Interviewer: The target is an LppA-like lipoprotein: MSTPGPNDPLPVKARQDAQDWAQHMTEYMAQTAGVTLDPGSVEPFFSDCVGKHDEVREDGRYKLSYAVYSSAAREQHPEAVRKIRTMLEQQGFKIDGYREDIDGKVDTILDASQASSRYLVTVETTKGGLLAFSVRTPCLMPPTPTGAPH

The starting nanobody, numbered sequentially rather than by an antibody scheme, is: QVQLVESGGGLVQAGGSLRLSCTASGRTDNIIDVAWFRQAPGKERDRVSAIFWISGRTWYHDSVKGRFTISRDNAKNTVYLQMNSLKPEDTAVYYCAAIELFNFDDEEHYQYWGQGTQVTVSS

A model of the two together, with the target as the first chain:
């Protein structure tokens, strides 16, 4: 379950397909929690995959980090995150970190991972009181350019 | 569980048109991608077109680009393939297939498949 080596086959997914997945995943979590996302707050970021010796391949492999925010009131964040935690557990995610707000004194945080694939999910109260939904993909390989799906 | 049912196949003369439908039932709220595949006798199954559920982004194989149009009616949980200017080479069993949100296998593959609908284009 460690980081794949440079010669291990990587899951194939076009960059736009990864972004479409992230949009759907964050919307699914928001619907589970009963909160509304602000589509104008979407922040996709594609980055290089770094190997265990800090190497970077120039074959198009990438990771996606994707964030989006909800202005749901801070008082709603613990229940929202609790619902998301339950759903993620039902989908086989491991809960890596969890904290609920107590009387507005701590931020609500949920960190979860899909262990075999290393997809990561974070839902947390931001400093400004918004609820942030973040997903991160593992290292992915885009399909070959000719005849490949988008 | 998701079930997919195709309809709209049949026999048509070259140059004609058909519209295929794929209706999804069950847990459809987590489907992210629906595609049409076709398989002619003795040939491999090929992806013909796809549509992404939320973005609406579409994809077409070069052999059908400009002739086929994929679309979705969200209210009916139905994906359509409008096939125009049909050629005998389009003769195949057409399958609807879907990927769900929580598909984390290393090998990308469609998890749900319909039983197929025959399209026959006579010359």
């Amino acid at each position: 379950m460690s980081t794949p080596g440079p010669n291990d086959p990587l899951p194939v997914k076009a960059r736009q397909d990864a972004q479409d997945w992230a949009q759907h995943m964050t919307e699914y979590m928001a619907q589970t929690a009963g909160v509304t996302l602000d589509p104008g707050s979407v922040e996709p970021f594609f980055s290089d995959c770094v190997g265990k010796h800090d190497e970077v391949r120039e074959d198009g492999r990438y990771k996606l980090s994707y964030a989006v925010y909800s202005s749901a009131a801070r008082e709603q964040h613990p229940e929202a995150v609790r619902k998301i935690r339950t759903m993620l557990e039902q989908q086989g995610f491991k809960i890596d970190g969890y904290r609920e707000d107590i009387d507005g004194k701590v931020d609500t945080i949920l960190d979860a991972s899909q262990a075999s694939s290393r997809y990561l999910v974070t839902v947390e109260t931001t400093k400004g009181g918004l609820l942030a939904f973040s997903v991160r993909t593992p290292c992915l390989m885009p399909p070959t350019p000719t005849g490949a799906p988008h | 569980q998701v079930q997919l049912v195709e309809s709209g196949g049949g026999l048509v003369q070259a140059g004609g048109s058909l519209r295929l439908s794929c209706t999804a039932s069950g847990r459809t709220d987590n489907i992210i991608d629906v595609a049409w595949f076709r398989q002619a006798p003795g040939k491999e199954r090929d992806r013909v077109s796809a549509i992404f559920w939320i973005s609406g982004r579409t994809w077409y194989h070069d052999s059908v680009k400009g002739r086929f149009t994929i679309s979705r009616d969200n209210a009916k949980n139905t994906v359509y393939l409008q096939m125009n200017s049909l050629k005998p080479e389009d003769t195949a069993v057409y399958y609807c297939a879907a990927i769900e949100l929580f598909n984390f296998d290393d090998e990308e593959h469609y998890q749900y498949w319909g039983q197929g609908t025959q399209v026959t284009v006579s010359s």

Designer: All structures and binding effects here are computed predictions, not laboratory measurements.

Interviewer: Which binds more strongly, the starting nanobody or a variant with Asp29Tyr, Asn30Tyr and Leu101Phe?

Designer: The starting nanobody, by a large predicted margin. Its CDR1 residues Asp29 and Asn30 meet target His24 and Tyr28, while Leu101 in CDR3 nestles against the target's helical Trp21, His24, Met25 and Tyr28. The variant cannot be placed reliably. The added rings may crowd this surface, but no single mutation can be blamed.

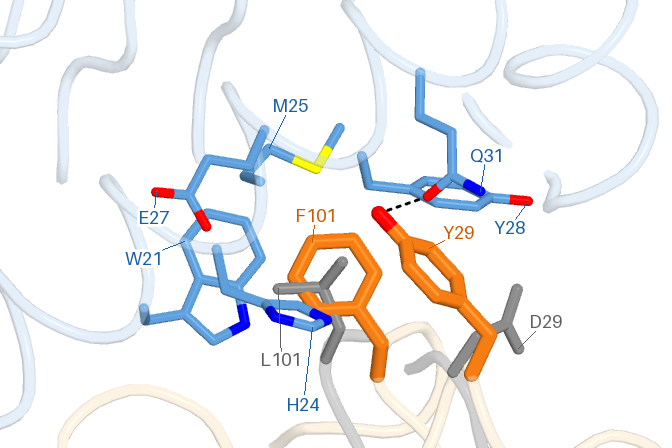
Leu101Phe and Asp29Tyr near target Trp21, His24, Met25 and Tyr28, with old side chains gray, new ones orange and target residues blue. Only one of the repeated predictions is pictured each time, with dashes for its possible hydrogen bonds; the description keeps to bonds found in a majority of the models.

Interviewer: How would you class Ile32Leu: stronger binder, weaker binder or no change?

Designer: A much stronger binder in the prediction, so it becomes the current lead. Either side chain at this CDR1 position rests against target Trp21 and His24. Elsewhere, binder Ser55 and Arg57 gain packing against target Asp20, while contacts from binder Asn30 and Arg47 disappear. Leucine's different branching may seat the loops better, though its unchanged partners do not explain so large a gain.

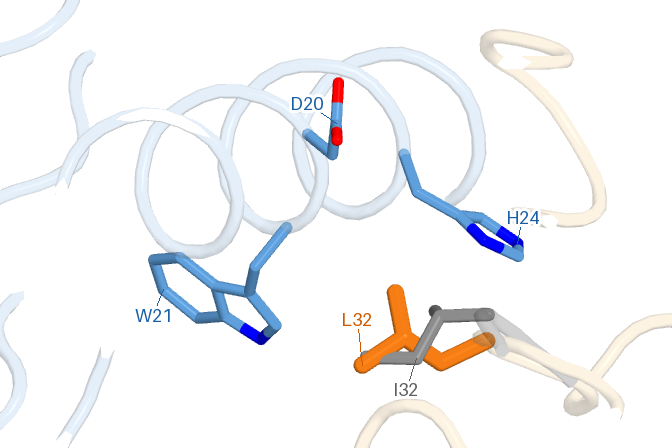
Ile32Leu beside target Asp20, Trp21 and His24.

Interviewer: What happens to binding with Asp29Pro, Phe52Tyr and Glu100Asp?

Designer: It is predicted to fall sharply. In the current lead, Asp29 touches target Tyr28, Phe52 in CDR2 lies against target Asp17 and Asp20, and Glu100 in CDR3 has no consistent target partner. No dependable complex emerges for the variant. Proline might distort CDR1, but its effect is not isolated.

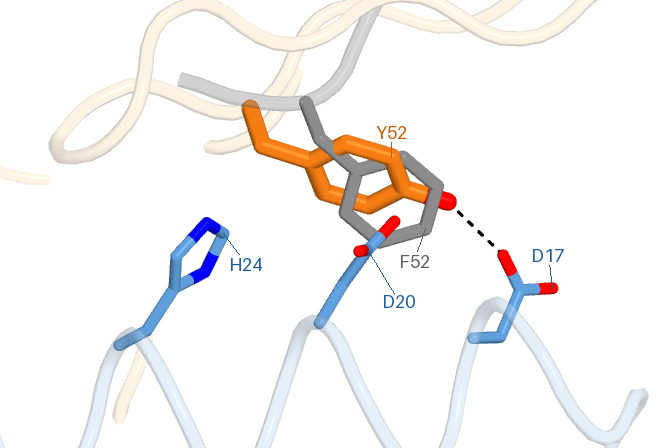
Phe52Tyr with target Asp17, Asp20 and His24.

Interviewer: Do Ile31Leu, Phe52Gln and Phe104Ile leave binding better or worse than in the current lead?

Designer: Far worse, as modelled, with no trustworthy binding arrangement. Binder Ile31 only grazes target His24, but the other mutations remove interface rings: Phe52 against target Asp17 and Asp20, and Phe104 in CDR3 against target Trp21, Phe93, Gln114, Ser117 and Tyr119. Losing those broad surfaces plausibly contributes.

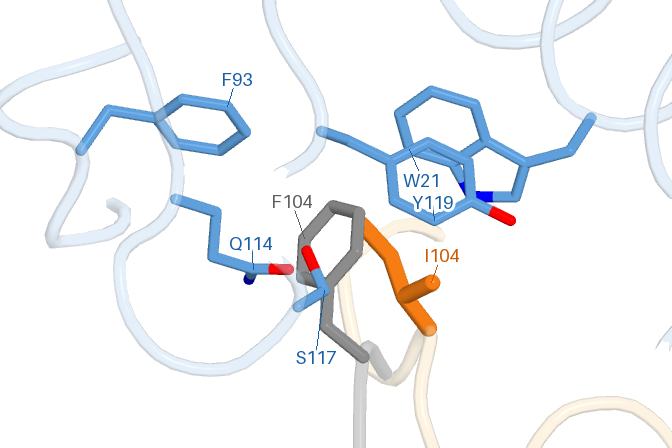
Phe104Ile among target Trp21, Phe93, Gln114, Ser117 and Tyr119.

Interviewer: By your best estimate, do Phe52Tyr, Trp53Arg and Glu100Asp strengthen, weaken or preserve binding?

Designer: They weaken it greatly, by this prediction. Binder Tyr52 keeps the packing against target Asp17 and Asp20, Arg53 skims target His24 as tryptophan does, and binder position 100 still has no steady partner. Binder Ser55 loses its packing against target Asp20, but that hardly explains the drop.

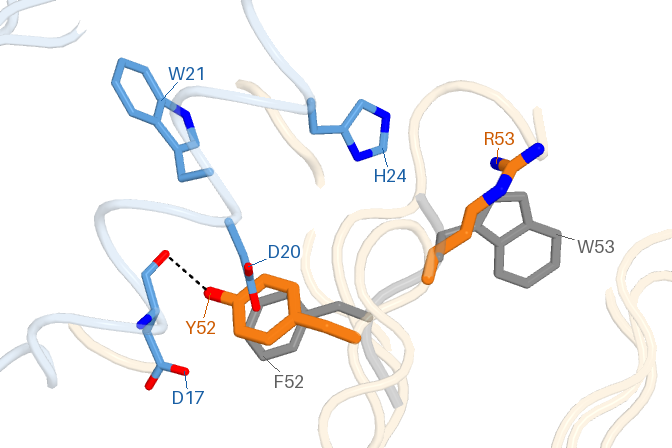
Phe52Tyr and Trp53Arg near target Asp17, Asp20, Trp21 and His24.

Interviewer: Should I prioritize a variant with Asp33Ala, Trp53Arg and Asn103Lys?

Designer: Yes, predicted binding rises, and these join Leu32 in the current lead. Binder positions 33 and 103 make no steady target contact before or after, and position 53 stays marginal. CDR3 contacts shift, however: Phe102 and Phe104 gain backbone hydrogen bonds to target Gln114 and Lys13, respectively, while Leu101 loses its bond to target Trp21. The benefit may come indirectly through loop shape, and the credit belongs to the whole set.

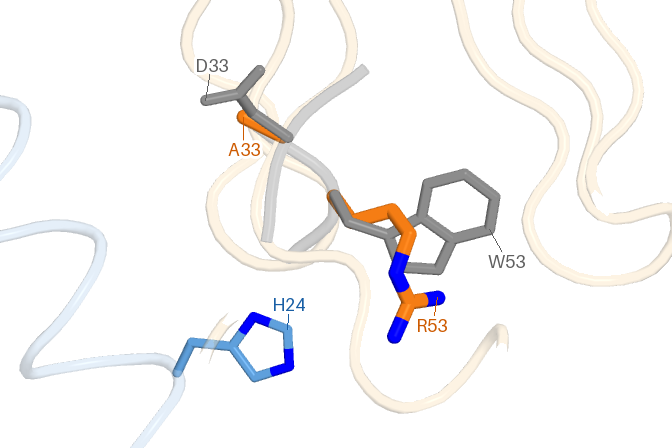
Trp53Arg and Asp33Ala with target His24.

Interviewer: Rank Phe52His against the current lead. Which binds more strongly?

Designer: The current lead is predicted to be far stronger. Its Phe52 spans target Asp17 and Asp20, whereas histidine reaches only Asp20. Binder Asp105 also loses contact with target Tyr119. The smaller, more polar ring probably covers this stretch of helix less well.

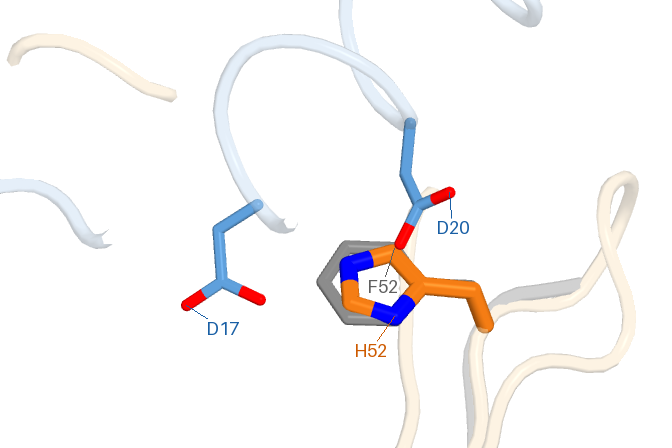
Phe52His beside target Asp17 and Asp20.

Interviewer: Where do Ile54Pro, Ser55Arg and Leu101Arg together belong: stronger, weaker or unchanged?

Designer: Much weaker, according to the prediction. In the current lead, Ile54 leans on target Gln23 and His24, Ser55 hydrogen-bonds to target Asp20, and Leu101 covers target His24, Met25 and Tyr28. The variant's placement is uncertain. Proline could strain CDR2, and the long, charged arginines may fit poorly where a small polar group and a hydrophobic one sit.

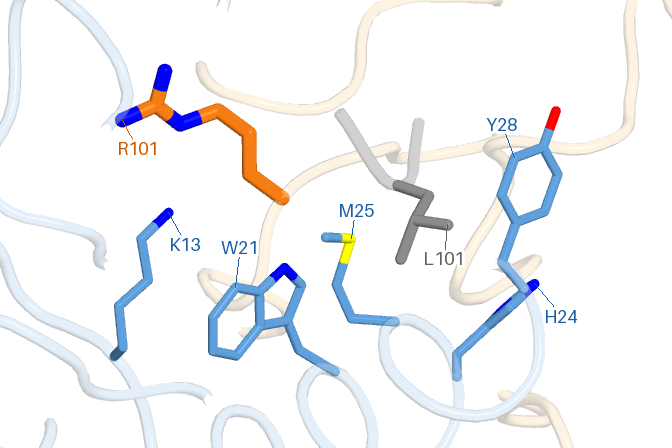
Leu101Arg, with the variant overlaid on the earlier design's pose, near target Trp21, His24, Met25 and Tyr28.

Interviewer: What happens to binding with Phe52Tyr, Glu100Asp and Phe104Tyr?

Designer: It is expected to go up, making this the current lead. Binder Tyr52 keeps its packing and adds a hydrogen bond to target Asp17, a natural partner for a hydroxyl. Binder Tyr104 stays against target Lys13, Trp21 and Tyr119, with its backbone hydrogen bond moving from Lys13 to target Ser116. Binder Asp100 makes no steady contact.

No mutation is isolated here. Notably, this design contains Tyr52, Arg53 and Asp100, the combination that fares so poorly in an earlier variant, so their value seems to depend on the surrounding sequence.

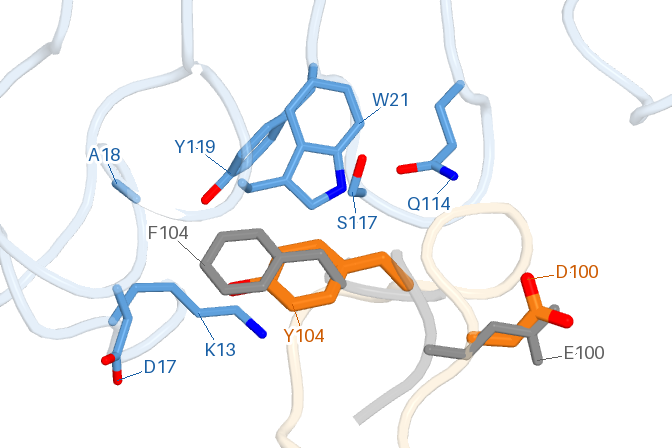
Phe104Tyr and Glu100Asp with target Lys13, Asp17, Trp21 and Tyr119.

Interviewer: Tell me whether Arg57Gly leaves binding better or worse.

Designer: Far worse, in the prediction. Arg57 in CDR2 lies along target Gln16 and forms salt bridges with target Asp17 and Asp20. Glycine scarcely reaches Asp20, and CDR3 also loses backbone hydrogen bonds to target Gln114 and Ser116. A long, positive side chain appears important opposite this acidic patch, though glycine's flexibility may add to the cost.

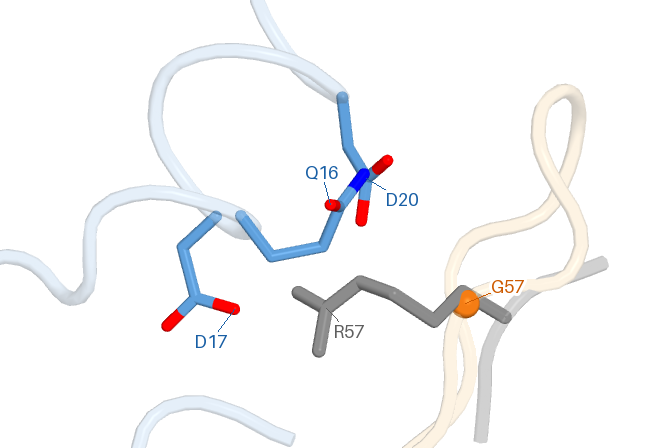
Arg57Gly opposite target Gln16, Asp17 and Asp20.

Interviewer: Would you estimate that Tyr104Arg strengthens, weakens or preserves binding?

Designer: It greatly weakens computed binding. The ring's contacts with target Lys13, Trp21 and Tyr119 vanish, and arginine puts a positive charge close to that lysine. Lost packing and repulsion probably both matter: the charge that suits the target's aspartates seems unwelcome here.

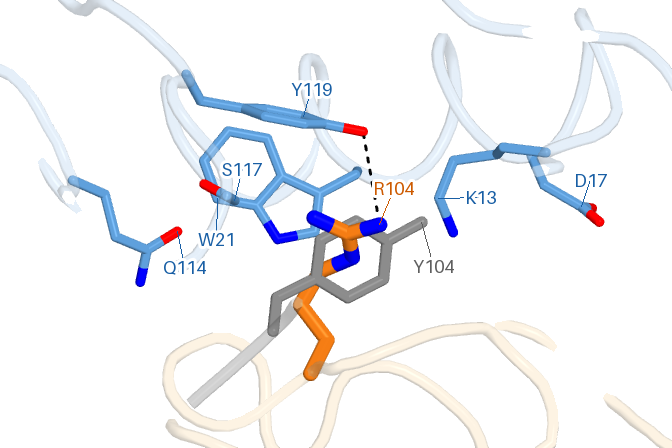
Tyr104Arg near target Lys13, Trp21 and Tyr119.

Interviewer: Should Tyr104Val be a priority when I choose binders to make?

Designer: No, predicted binding falls, though less than with arginine. Valine still touches target Trp21 and Tyr119, but gives up the contact with target Lys13 and the backbone bond to target Ser116. A small hydrophobic group apparently does only part of the ring's job.

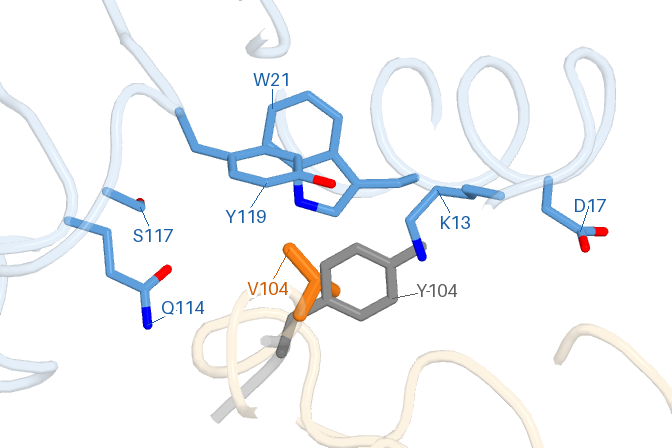
Tyr104Val near target Lys13, Trp21 and Tyr119.

Interviewer: Which ranks higher, the current lead or a variant with Arg53Pro, Leu101Met and Tyr104Arg?

Designer: The current lead, with far stronger modelled binding. Its Arg53 now hydrogen-bonds to target His24, a bond that proline loses. Binder Met101 keeps the backbone bond to target Trp21 but not the packing against it, and binder Arg104 has no stable partner. Tyr104Arg is very costly alone, so the effects of the other mutations remain unclear.

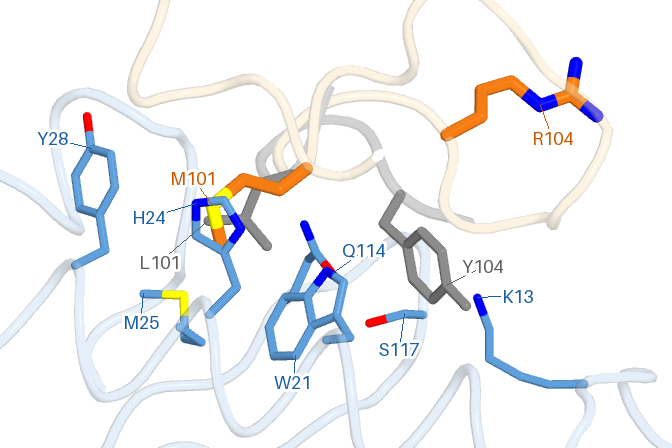
Leu101Met and Tyr104Arg with target Lys13, Trp21, His24, Met25 and Tyr28.

Interviewer: How would you sort Arg57Gly, Leu101Gly and Tyr104Phe together: stronger, weaker or no change?

Designer: Much weaker by prediction, with no reliable placement on the target. The glycines remove the side chains that pair with target Asp17 and Asp20 and cover the patch around target Met25. Arg57Gly alone might suffice for such a drop. Phenylalanine at binder position 104 is a less likely cause, since earlier leads carry it.

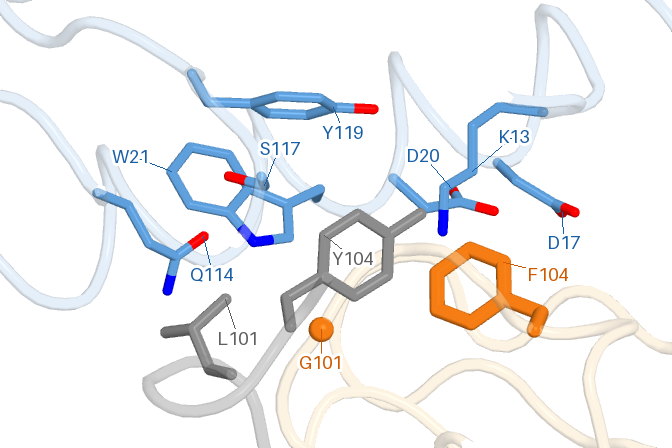
Tyr104Phe and Leu101Gly, with the variant overlaid on the earlier design's pose, near target Lys13, Trp21 and Tyr119.

Interviewer: What becomes of binding with Phe102Tyr, Asp105Asn and Asp106Tyr?

Designer: It is predicted to drop steeply. Binder Phe102 sits among target Met25, Tyr28, Met87, Gln91 and Phe93, and tyrosine loses Tyr28 and Met87. Further along CDR3, Asn105 gains hydrogen bonds to target Trp21 and Gln114, but positions 105 and 106 lose their backbone bonds to target Lys13 and Ser116. A hydroxyl may suit the largely hydrophobic pocket poorly, or removing negative charges near target Lys13 may hurt. This variant cannot separate those ideas.

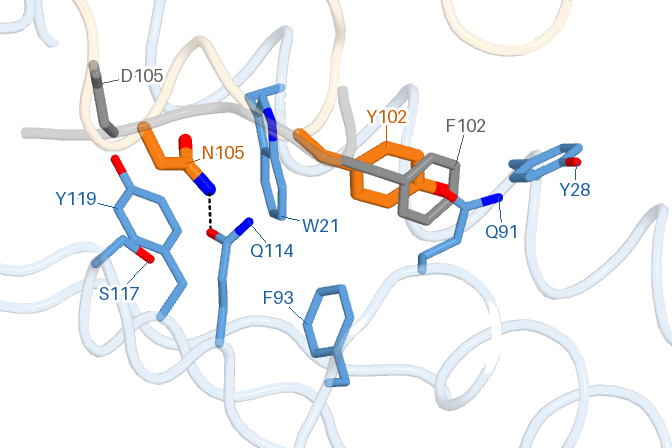
Phe102Tyr and Asp105Asn among target Trp21, Tyr28, Gln91, Phe93 and Gln114.

Interviewer: Is binding better or worse with Ile54Ser, Ser55Lys and Leu101Val?

Designer: Far worse, as computed. Binder Ser54 gains a hydrogen bond to target Glu27 but leaves target His24, and binder Lys55 lacks serine's bond to target Asp20. The shorter Val101 no longer lies against target Trp21 or Tyr28, although its backbone bond to Trp21 remains. The new polar contacts apparently cannot offset these losses.

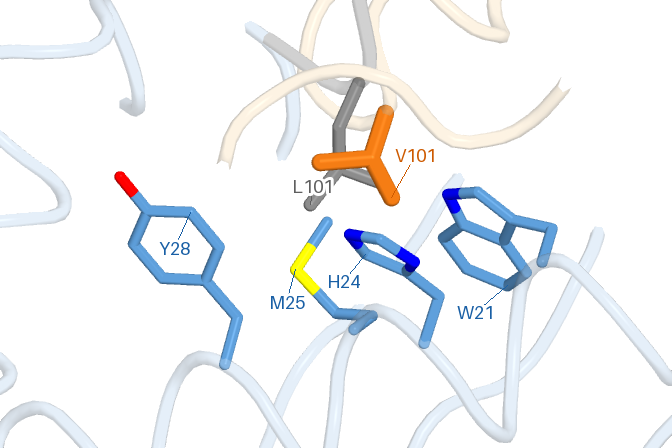
Leu101Val beside target Trp21, His24, Met25 and Tyr28.

Interviewer: Which design comes out best overall?

Designer: The one carrying Ile32Leu, Asp33Ala, Phe52Tyr, Trp53Arg, Glu100Asp, Asn103Lys and Phe104Tyr, which is predicted to bind far better than the starting nanobody.

Its sequence is: QVQLVESGGGLVQAGGSLRLSCTASGRTDNILAVAWFRQAPGKERDRVSAIYRISGRTWYHDSVKGRFTISRDNAKNTVYLQMNSLKPEDTAVYYCAAIDLFKYDDEEHYQYWGQGTQVTVSS

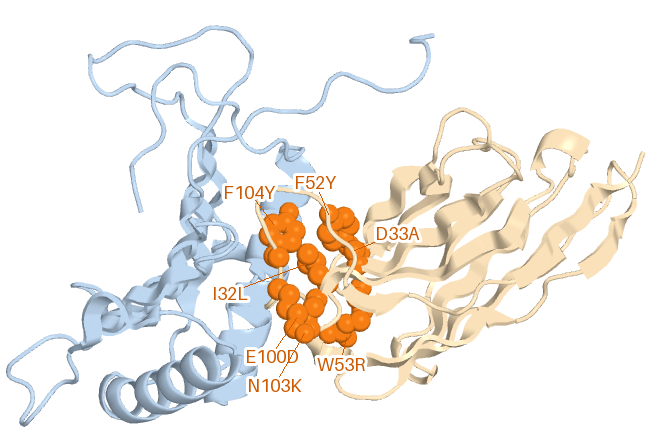
The whole final complex, with the target pale blue, the binder pale orange and side chains that differ from the start as orange spheres.

Interviewer: What does this target want from a binder?

Designer: The predictions favor hydrophobic coverage of the target helix at Trp21, His24, Met25 and Tyr28. Leucines at binder positions 32 and 101 provide it, together with Phe102, which also reaches target Met87 and Phe93. Leu32 has direct support from a single mutation, whereas the case for Leu101 and Phe102 rests on contacts and combined mutations.

Opposite target Asp17 and Asp20, they favor a large aromatic ring at binder position 52, the positive Arg57 and, less certainly, the small hydrogen-bonding Ser55. At binder position 104, they favor an aromatic ring spanning target Lys13, Trp21 and Tyr119.

They argue against stripping away binder Arg57, placing histidine at 52, or putting arginine or valine at 104. Every variant that introduces proline into these loops also fares poorly, though always alongside other mutations. Residues with little direct contact can still shift predicted binding, so judge each combination in the sequence that will carry it.